Designing a nanobody against methionine--tRNA ligase

The target is methionine--tRNA ligase from Lactobacillales, possibly a single domain of it: MTFEEILPGLKAKKKYVRTGWGGAENYIQLFDSIEQNGVTLDVTPYFLINVSGEGEGFSMWSPTPCDVLANDWVEVHD

The starting binder is a nanobody, numbered sequentially along its chain: QVQLQESGGGLVQPGGSLRLSCAASGFAFSENFVSWVRQAPGEGREWVSSISGKRGLTYYADSVKGRFTIARDNVKNTLYLLMDSLKSDDTAVYYCAKAERRSFRVEYFNYWGQGTQVTVSS

In silico complex, binder last:
Amino acid sequence: MTFEEILPGLKAKKKYVRTGWGGAENYIQLFDSIEQNGVTLDVTPYFLINVSGEGEGFSMWSPTPCDVLANDWVEVHD
Amino acid sequence: QVQLQESGGGLVQPGGSLRLSCAASGFAFSENFVSWVRQAPGEGREWVSSISGKRGLTYYADSVKGRFTIARDNVKNTLYLLMDSLKSDDTAVYYCAKAERRSFRVEYFNYWGQGTQVTVSS
Repeated sequence: MTFEEILPGLKAKKKYVRTGWGGAENYIQLFDSIEQNGVTLDVTPYFLINVSGEGEGFSMWSPTPCDVLANDWVEVHD
Repeated sequence: QVQLQESGGGLVQPGGSLRLSCAASGFAFSENFVSWVRQAPGEGREWVSSISGKRGLTYYADSVKGRFTIARDNVKNTLYLLMDSLKSDDTAVYYCAKAERRSFRVEYFNYWGQGTQVTVSS
């Protein structure tokens, strides 16, 4: 799938990865809220990338031009 | 020592279903990224689906999403591919395969089964 094709799924909080990534990248996902002290706060939407390894976690992710133009996106299912 | 053995292929009509099995041994099956790959006559090998190690994340090529389901039984060390709504374009030899580390790229897969033939024909 192209990045244009996955955008509706990203807006629905679905997870995606590029098959060309050979590293520890598990998926990207869109976030538009955070929880603080039991309260959900809306925020400007942003992407995070989930990465495997010591202390697995999320980092801020921005698409490069290559990511935007790529056609090797696939959905990640739990 | 890594061994992969596919079974469950056969002849089916369009719209039919099959379940493929891959018996695995010689590695920590539940912790490994394992994949299904197919090769149609006269074509290169095509990645079909994968399942990750402990997390059990699943992945599908665009050509099979919504029709195929990958599953794993860690007690039996068996990988499954449940194929529904089969089309003539799904006719191929199906392999289970893995690389030393996570990859979707068939050129990096080091370990292959013998393959099982799936033929979709009226």

Every structure and every effect on binding described here comes from computation, not from an experiment.

The first candidate carries R101Y, in the binder's CDR3 loop. Versus the template, meaning the best design so far, it is probably the weaker binder. Arg101 has no lasting contact with the target, yet with tyrosine there the nanobody can no longer be placed with confidence. The contacts don't explain the loss, and the starting design remains the template.

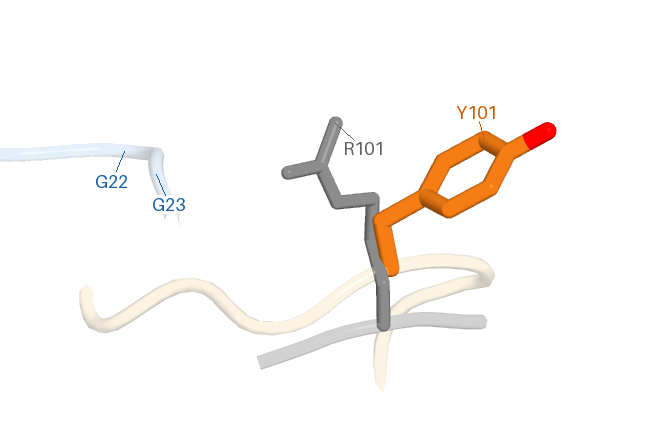
R101Y is shown near the target's Gly22 and Gly23, with the old side chain in gray, the new one in orange and target residues in blue. Here and below, any dashes link polar atoms that lie close in one sampled model; some don't hold up in repeat predictions, and the text doesn't count them.

The next candidate pairs T58N and Y59N in CDR2. The binding prediction is a large loss. In the template, Thr58 forms a backbone-to-backbone hydrogen bond with the target's His77, and Tyr59 rests against the target's Val17 and Val76. The variant has no reliable bound structure. A small, polar asparagine is plausibly a poor substitute for an aromatic ring over two valines, though either mutation could be responsible.

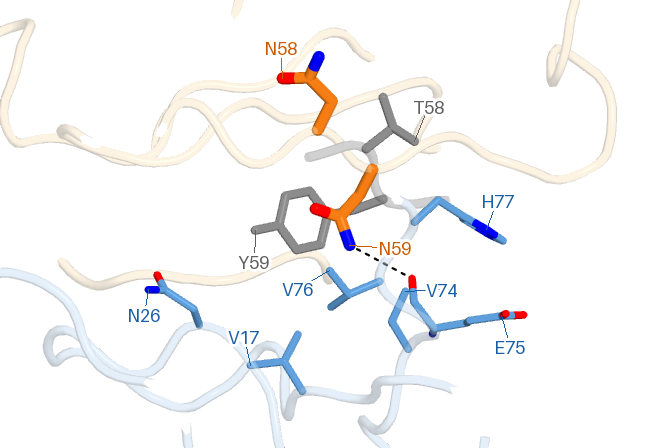
T58N and Y59N are shown with target residues including Val17, Val76 and His77.

A28T in CDR1 and S103T in CDR3 are built into the template together. Toward the target, the result is predicted to be neither stronger nor weaker. Neither position holds a steady contact before or after, which fits the outcome. Elsewhere, the binder's Arg55 comes close to the target's Lys15, another positive charge, at no apparent net cost. The template stays as it is.

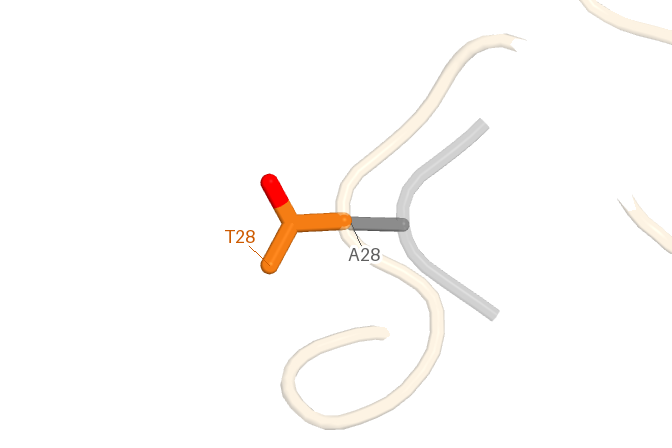
A28T is shown with no target residue close enough to draw.

With G56N in CDR2 and R102N in CDR3, the binder is expected to engage the target less strongly than the template does. Gly56 only grazes the target's His77 and Asp78, while Arg102 hydrogen-bonds to the target's backbone at Trp21 and Glu25. How the variant sits is uncertain. Asparagine may be too short to reach that backbone from position 102, or a side chain may be unwelcome at position 56. Both mutations are dropped.

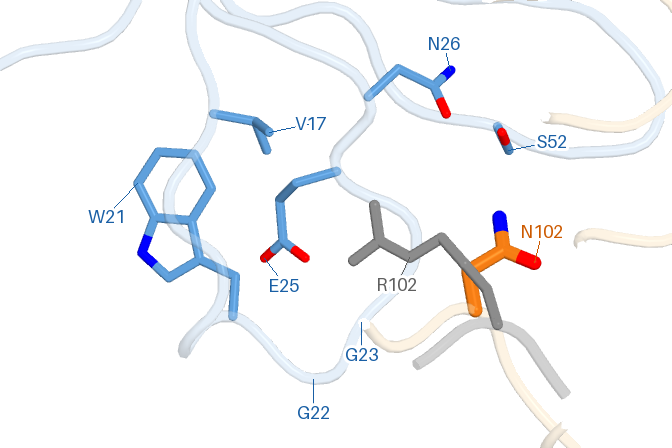
R102N is shown with target residues including Trp21, Gly23 and Glu25.

In terms of binding, the CDR3 pair R101K and R105Y presumably leaves the nanobody on par with the template. Lys101, like the arginine before it, has no stable partner. Where Arg105 just brushes the target's Thr19, Tyr105 lies against both Thr19 and Gly20 and hydrogen-bonds to the Gly20 backbone. The binder's Leu57 also gains contact with the target's Tyr27, and its Lys65 forms a salt bridge with the target's Glu75, but its Phe104 loses touch with the target's Val17. New contacts need not add up to a better design, and this one is not kept.

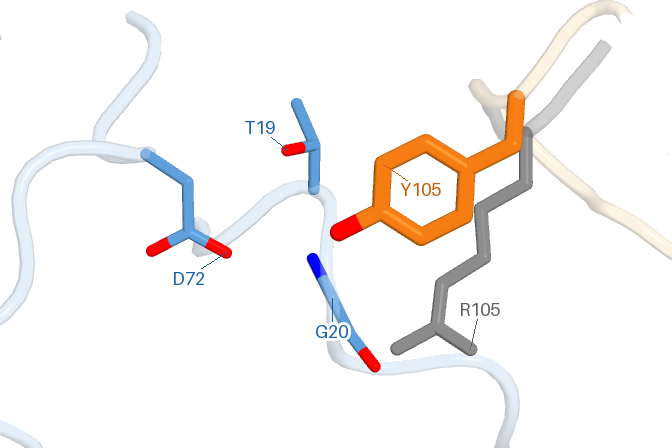
R105Y is shown with the target's Thr19, Gly20 and Asp72.

T58K comes next, alone in CDR2. Versus the template, this variant is probably the stronger binder. Lys58 keeps the backbone hydrogen bond that threonine makes with the target's His77, and the neighboring binder residue, Leu57, now leans on the target's Asn26. The lysine side chain has no contact of its own, so the reason for the gain is unclear. T58K joins the template.

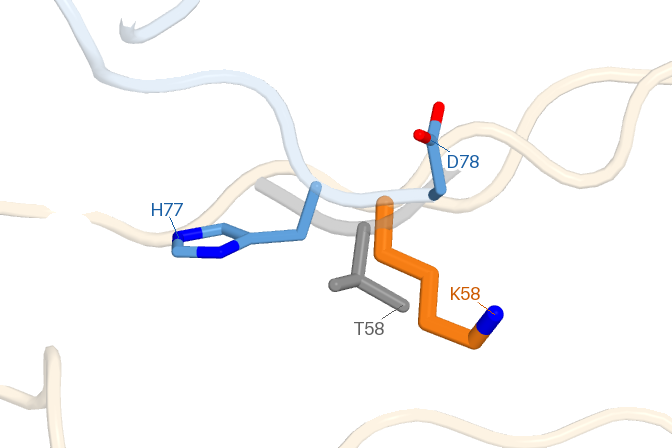
T58K is shown with the target's His77 and Asp78.

For R101Q with R102F, both in CDR3, the computed binding call is a large loss. Arg101 has no steady contact to give up, but Arg102 bonds to the target's backbone at Trp21 and Glu25. The variant finds no convincing position on the target. A phenylalanine side chain cannot donate hydrogen bonds, which is a likely part of the problem, although the earlier R101Y result warns against treating position 101 as harmless.

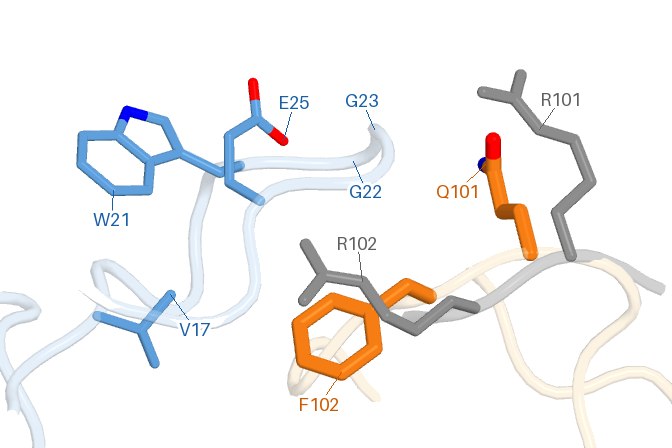
R101Q and R102F are laid onto the earlier design's pose, near target residues including Trp21 and Glu25.

Another CDR3 candidate is built from the same template with R102Y and F104N. It is predicted to be by far the weaker binder. The mutations replace both Arg102, with its bonds to the target's backbone, and Phe104, which covers the target's Val17 and Thr19. No dependable complex emerges. A rigid ring may be a poor stand-in for a flexible donor, and a small amide for a hydrophobic ring, but the two effects cannot be separated.

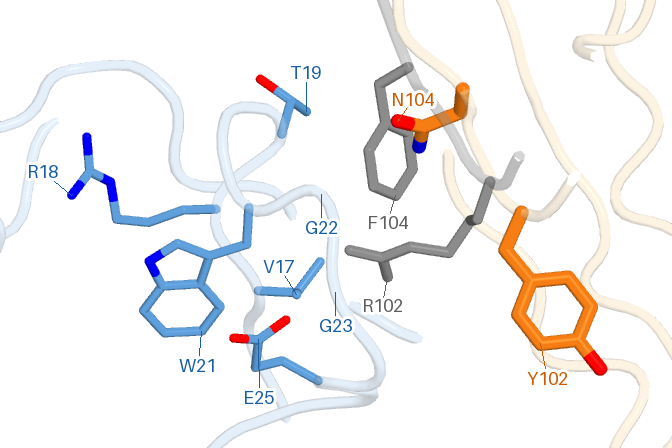
R102Y and F104N are laid onto the earlier design's pose, near target residues including Val17, Thr19, Trp21 and Glu25.

The variant with R102K and R105K, again in CDR3, is modelled as engaging the target more strongly than the template does. Lys102 keeps the hydrogen bond to the target's Glu25 backbone and gives up the one to Trp21. Lys105 lightly touches the target's Thr19, as arginine does, and now Gly20 as well. These contacts don't account for a gain, but they suggest that another long, positive side chain can serve at position 102. Both lysines are carried forward.

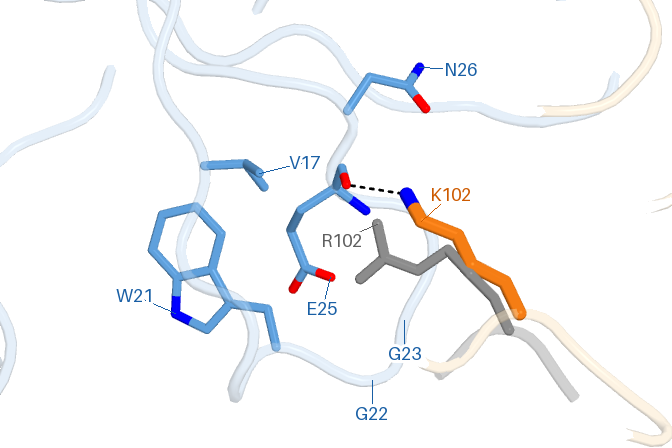
R102K is shown with target residues including Trp21, Glu25 and Asn26.

Y59S in CDR2 and F104V in CDR3 presumably make the binder far inferior to the template. Both original rings lie against the target's Val17, with Tyr59 also reaching the target's Val76 and Phe104 its Thr19. Without them, the nanobody's placement becomes uncertain. Serine and valine are probably too small to cover this largely nonpolar patch, though the pair does not reveal which ring matters more.

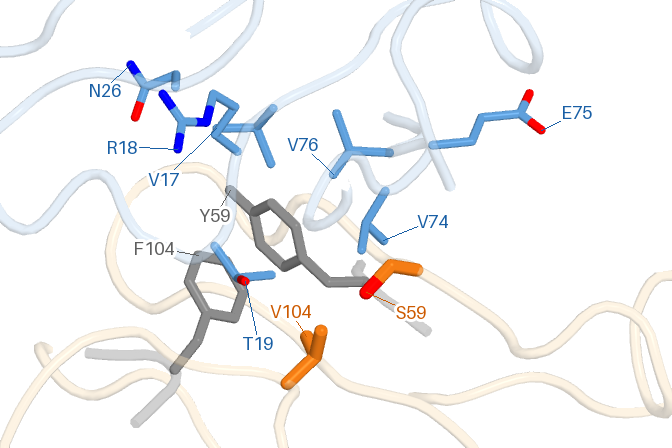
Y59S and F104V are shown with target residues including Val17, Thr19 and Val76.

The following candidate combines R55N in CDR2 with F104L in CDR3. Versus the template, it is probably the weaker binder. Arg55 lies against the target's Glu56, forms a salt bridge with it and hydrogen-bonds to the target's Asn50, whereas Asn55 merely skims the target's Asn26. Leu104 still meets the target's Thr19 but misses Val17, and the binder's Asp62 no longer rests against the target's Met1. Both polar and nonpolar contacts thin out, and either could explain the result.

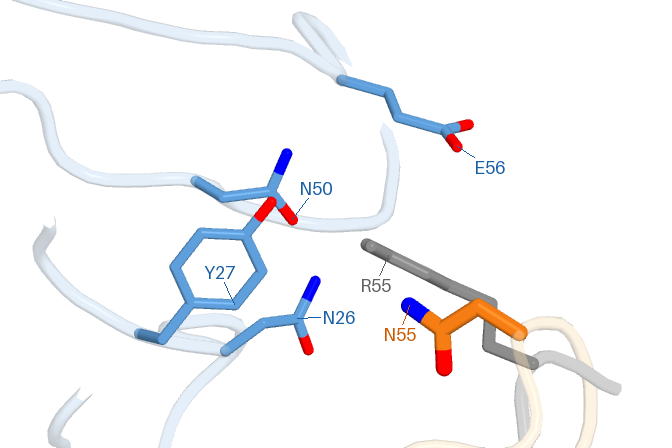
R55N is shown with the target's Asn26, Tyr27, Asn50 and Glu56.

For L57Q in CDR2 with S103T in CDR3, the binding prediction is a gain. Leu57 sits against the target's Asn26, Tyr27 and Val76. Of these, Gln57 keeps only Val76, but it adds a hydrogen bond to the target's Asp78. Glutamine may suit this spot because its carbon stem can lie on a valine while its amide reaches an acid.

Position 103 still has no steady contact, but the binder's nearby Lys102 gains a hydrogen bond to the target's Asn26, and Lys105 gains one to the target's Gly20 backbone. The binder's Arg55 loses its bond to the target's Asn50. Neither mutation can take sole credit, and both enter the template.

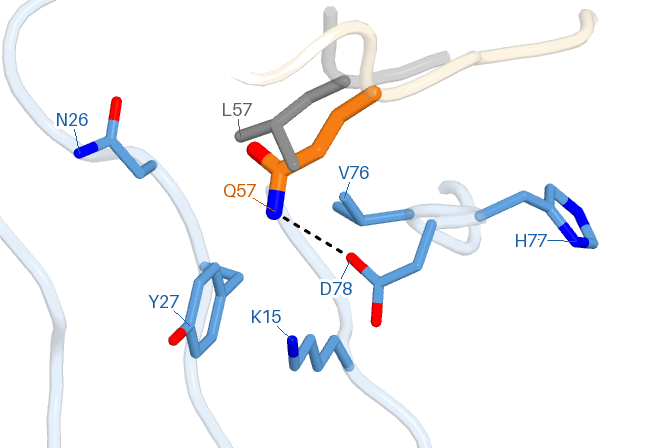
L57Q is shown with target residues including Asn26, Tyr27, Val76 and Asp78.

With R55H in CDR2 and F104W in CDR3, the binder is expected to engage the target less strongly than the template does. Arg55's salt bridge to the target's Glu56 disappears, and His55 finds no steady partner here. Trp104 covers the same target residues as phenylalanine, Val17 and Thr19, so its extra bulk brings no new contact. The loss could reflect the missing link to Glu56, a poorer fit of the larger ring, or both.

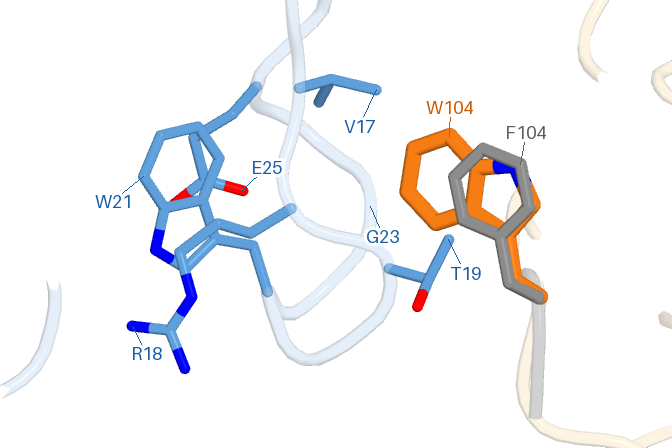
F104W is shown with target residues including Val17, Thr19 and Trp21.

In terms of binding, Y108E in CDR3 presumably puts the nanobody on par with the template. Neither tyrosine nor glutamate makes a lasting target contact from this position, which may be why such a big change in chemistry has so little effect. The template keeps Tyr108.

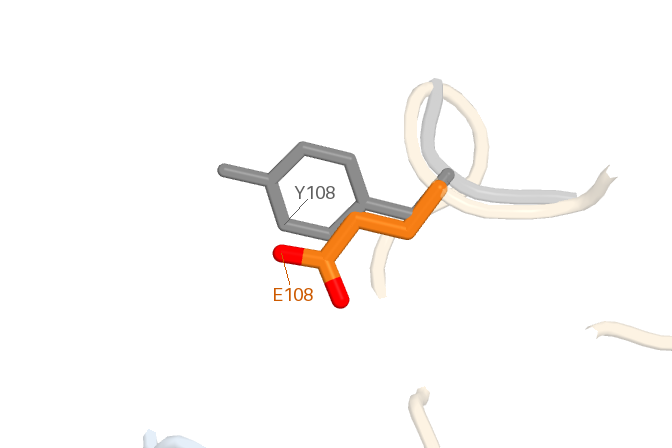
Y108E is shown with no target residue near enough to draw.

K58T restores the original CDR2 threonine in the current template. Toward the target, this variant is predicted to be neither stronger nor weaker. The backbone hydrogen bond to the target's His77 persists with either residue. Lysine's earlier advantage does not show up here, so it may depend on the surrounding sequence. With nothing gained by reverting, Lys58 stays.

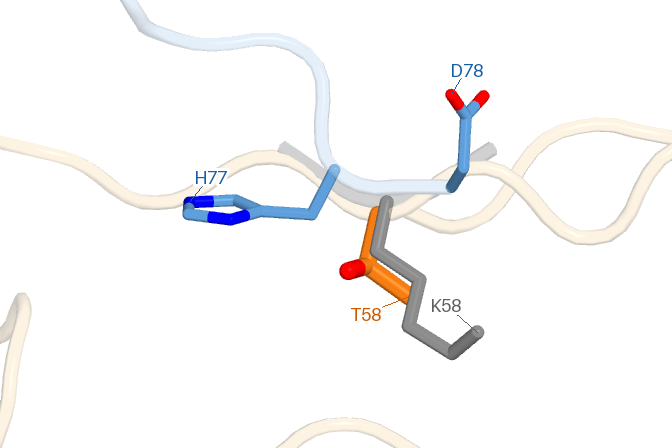
K58T is shown with the target's His77 and Asp78.

The next candidate brings G56A and K58P into CDR2. Versus the template, it is probably a much weaker binder. Gly56 only brushes the target's His77, while Lys58 pairs with that residue backbone to backbone. The variant cannot be positioned reliably. Proline lacks a backbone amide hydrogen and restricts the chain's shape, so it could disrupt a pairing that both threonine and lysine support. Losing glycine's flexibility at position 56 may also contribute.

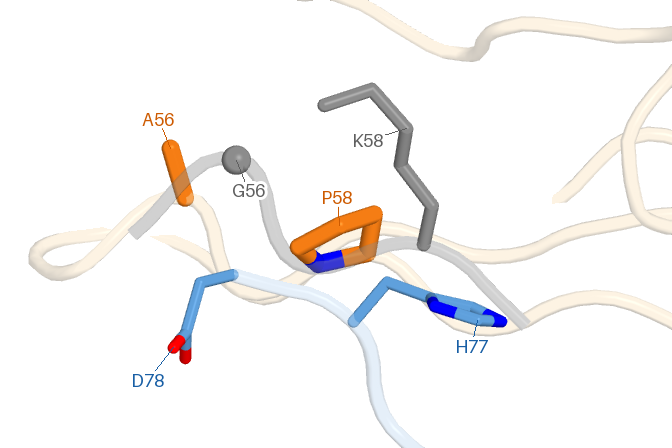
G56A and K58P are shown with the target's His77 and Asp78.

For R55H with Y59F, both in CDR2, the computed binding call is a gain. This time His55 hydrogen-bonds to the target's Glu56, taking the place of arginine's salt bridge. Phe59 lies on the target's Val17 and Val76 just as tyrosine does, suggesting that the ring matters and the hydroxyl is dispensable. Either mutation could drive the gain, and the contrast with the F104W pairing shows the risk of judging R55H from one combination. Both are carried forward.

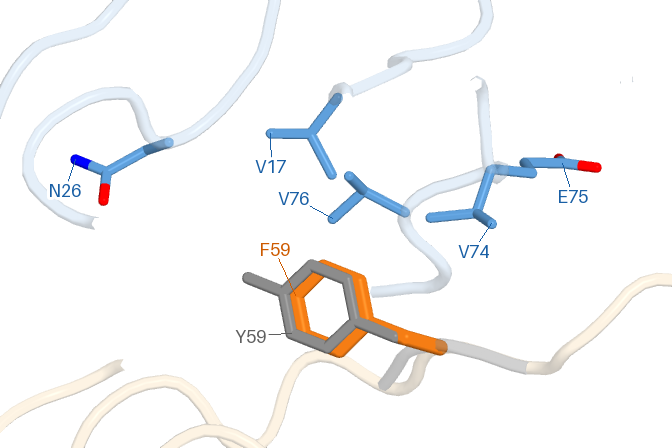
Y59F is shown with target residues including Val17, Val74 and Val76.

K102N and Y108E, both in CDR3, are built into this new template. The result is predicted to bind far more weakly. Lys102 rests on the target's Gly23 and hydrogen-bonds to the target's Asn26 and Glu25 backbone, while Tyr108 has no steady contact. The variant yields no trustworthy bound structure. Since Y108E alone makes little difference in the preceding template, K102N is the likely cause, perhaps because asparagine has neither lysine's reach nor its charge.

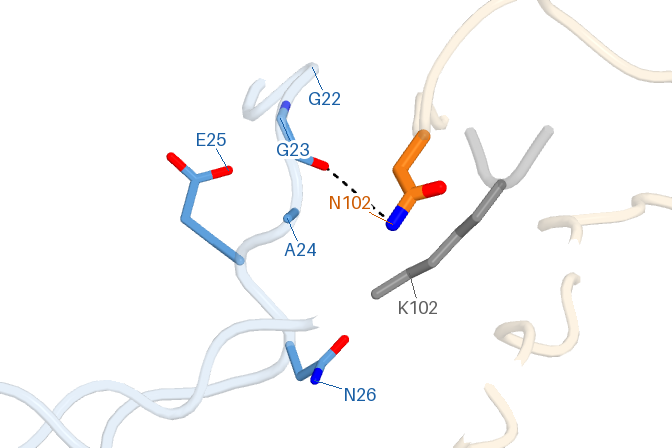
K102N is shown with target residues including Gly23, Glu25 and Asn26.

The best design overall carries R55H, L57Q, T58K, Y59F, R102K, S103T and R105K. It is predicted to bind far better than the starting nanobody, and its interface is modelled with confidence.

Its sequence is: QVQLQESGGGLVQPGGSLRLSCAASGFAFSENFVSWVRQAPGEGREWVSSISGKHGQKFYADSVKGRFTIARDNVKNTLYLLMDSLKSDDTAVYYCAKAERKTFKVEYFNYWGQGTQVTVSS

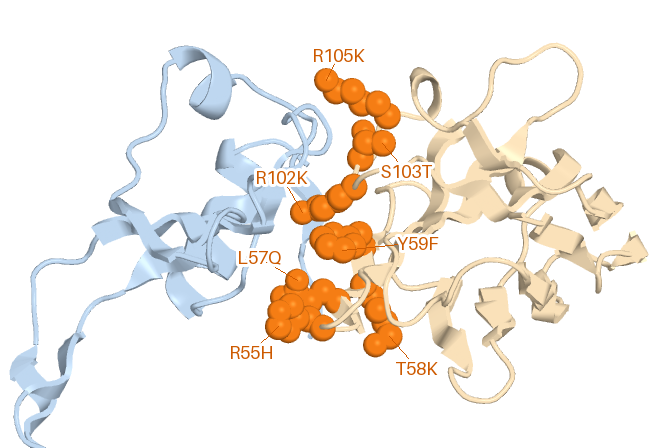
The whole final complex is shown with the target in pale blue, the binder in pale orange and the side chains that differ from the start as orange spheres.

The predictions favor a binder that covers the target's Val17, Thr19 and Val76 with aromatic rings at binder positions 59 and 104. Phenylalanine or tyrosine serves at 59, while every candidate that replaces Phe104 fares worse, though always alongside another mutation. At binder position 102, they favor a long, positive hydrogen-bond donor, lysine or arginine, that reaches the target's backbone around Glu25.

In CDR2, the favored designs keep the backbone of position 58 paired with the target's His77, and a polar side chain at 55 engaged with the target's Glu56. The best also has glutamine at 57, spanning the target's Val76 and Asp78, and lysine at 105 in CDR3, bonded to the target's Gly20 backbone. Its framework contributes too, though no candidate mutates it: Trp47 meets the target's Thr19 and Val74, Tyr60 its His77, and Asp62 its Met1.

The predictions argue against small or polar replacements for the binder's rings at 59 and 104, asparagine or an aromatic residue at 102, proline at 58 and added side chains at 56, with the caution that all of these come from paired mutations. They also disfavor tyrosine at 101, a reminder that a position with no steady target contact is not always free to change.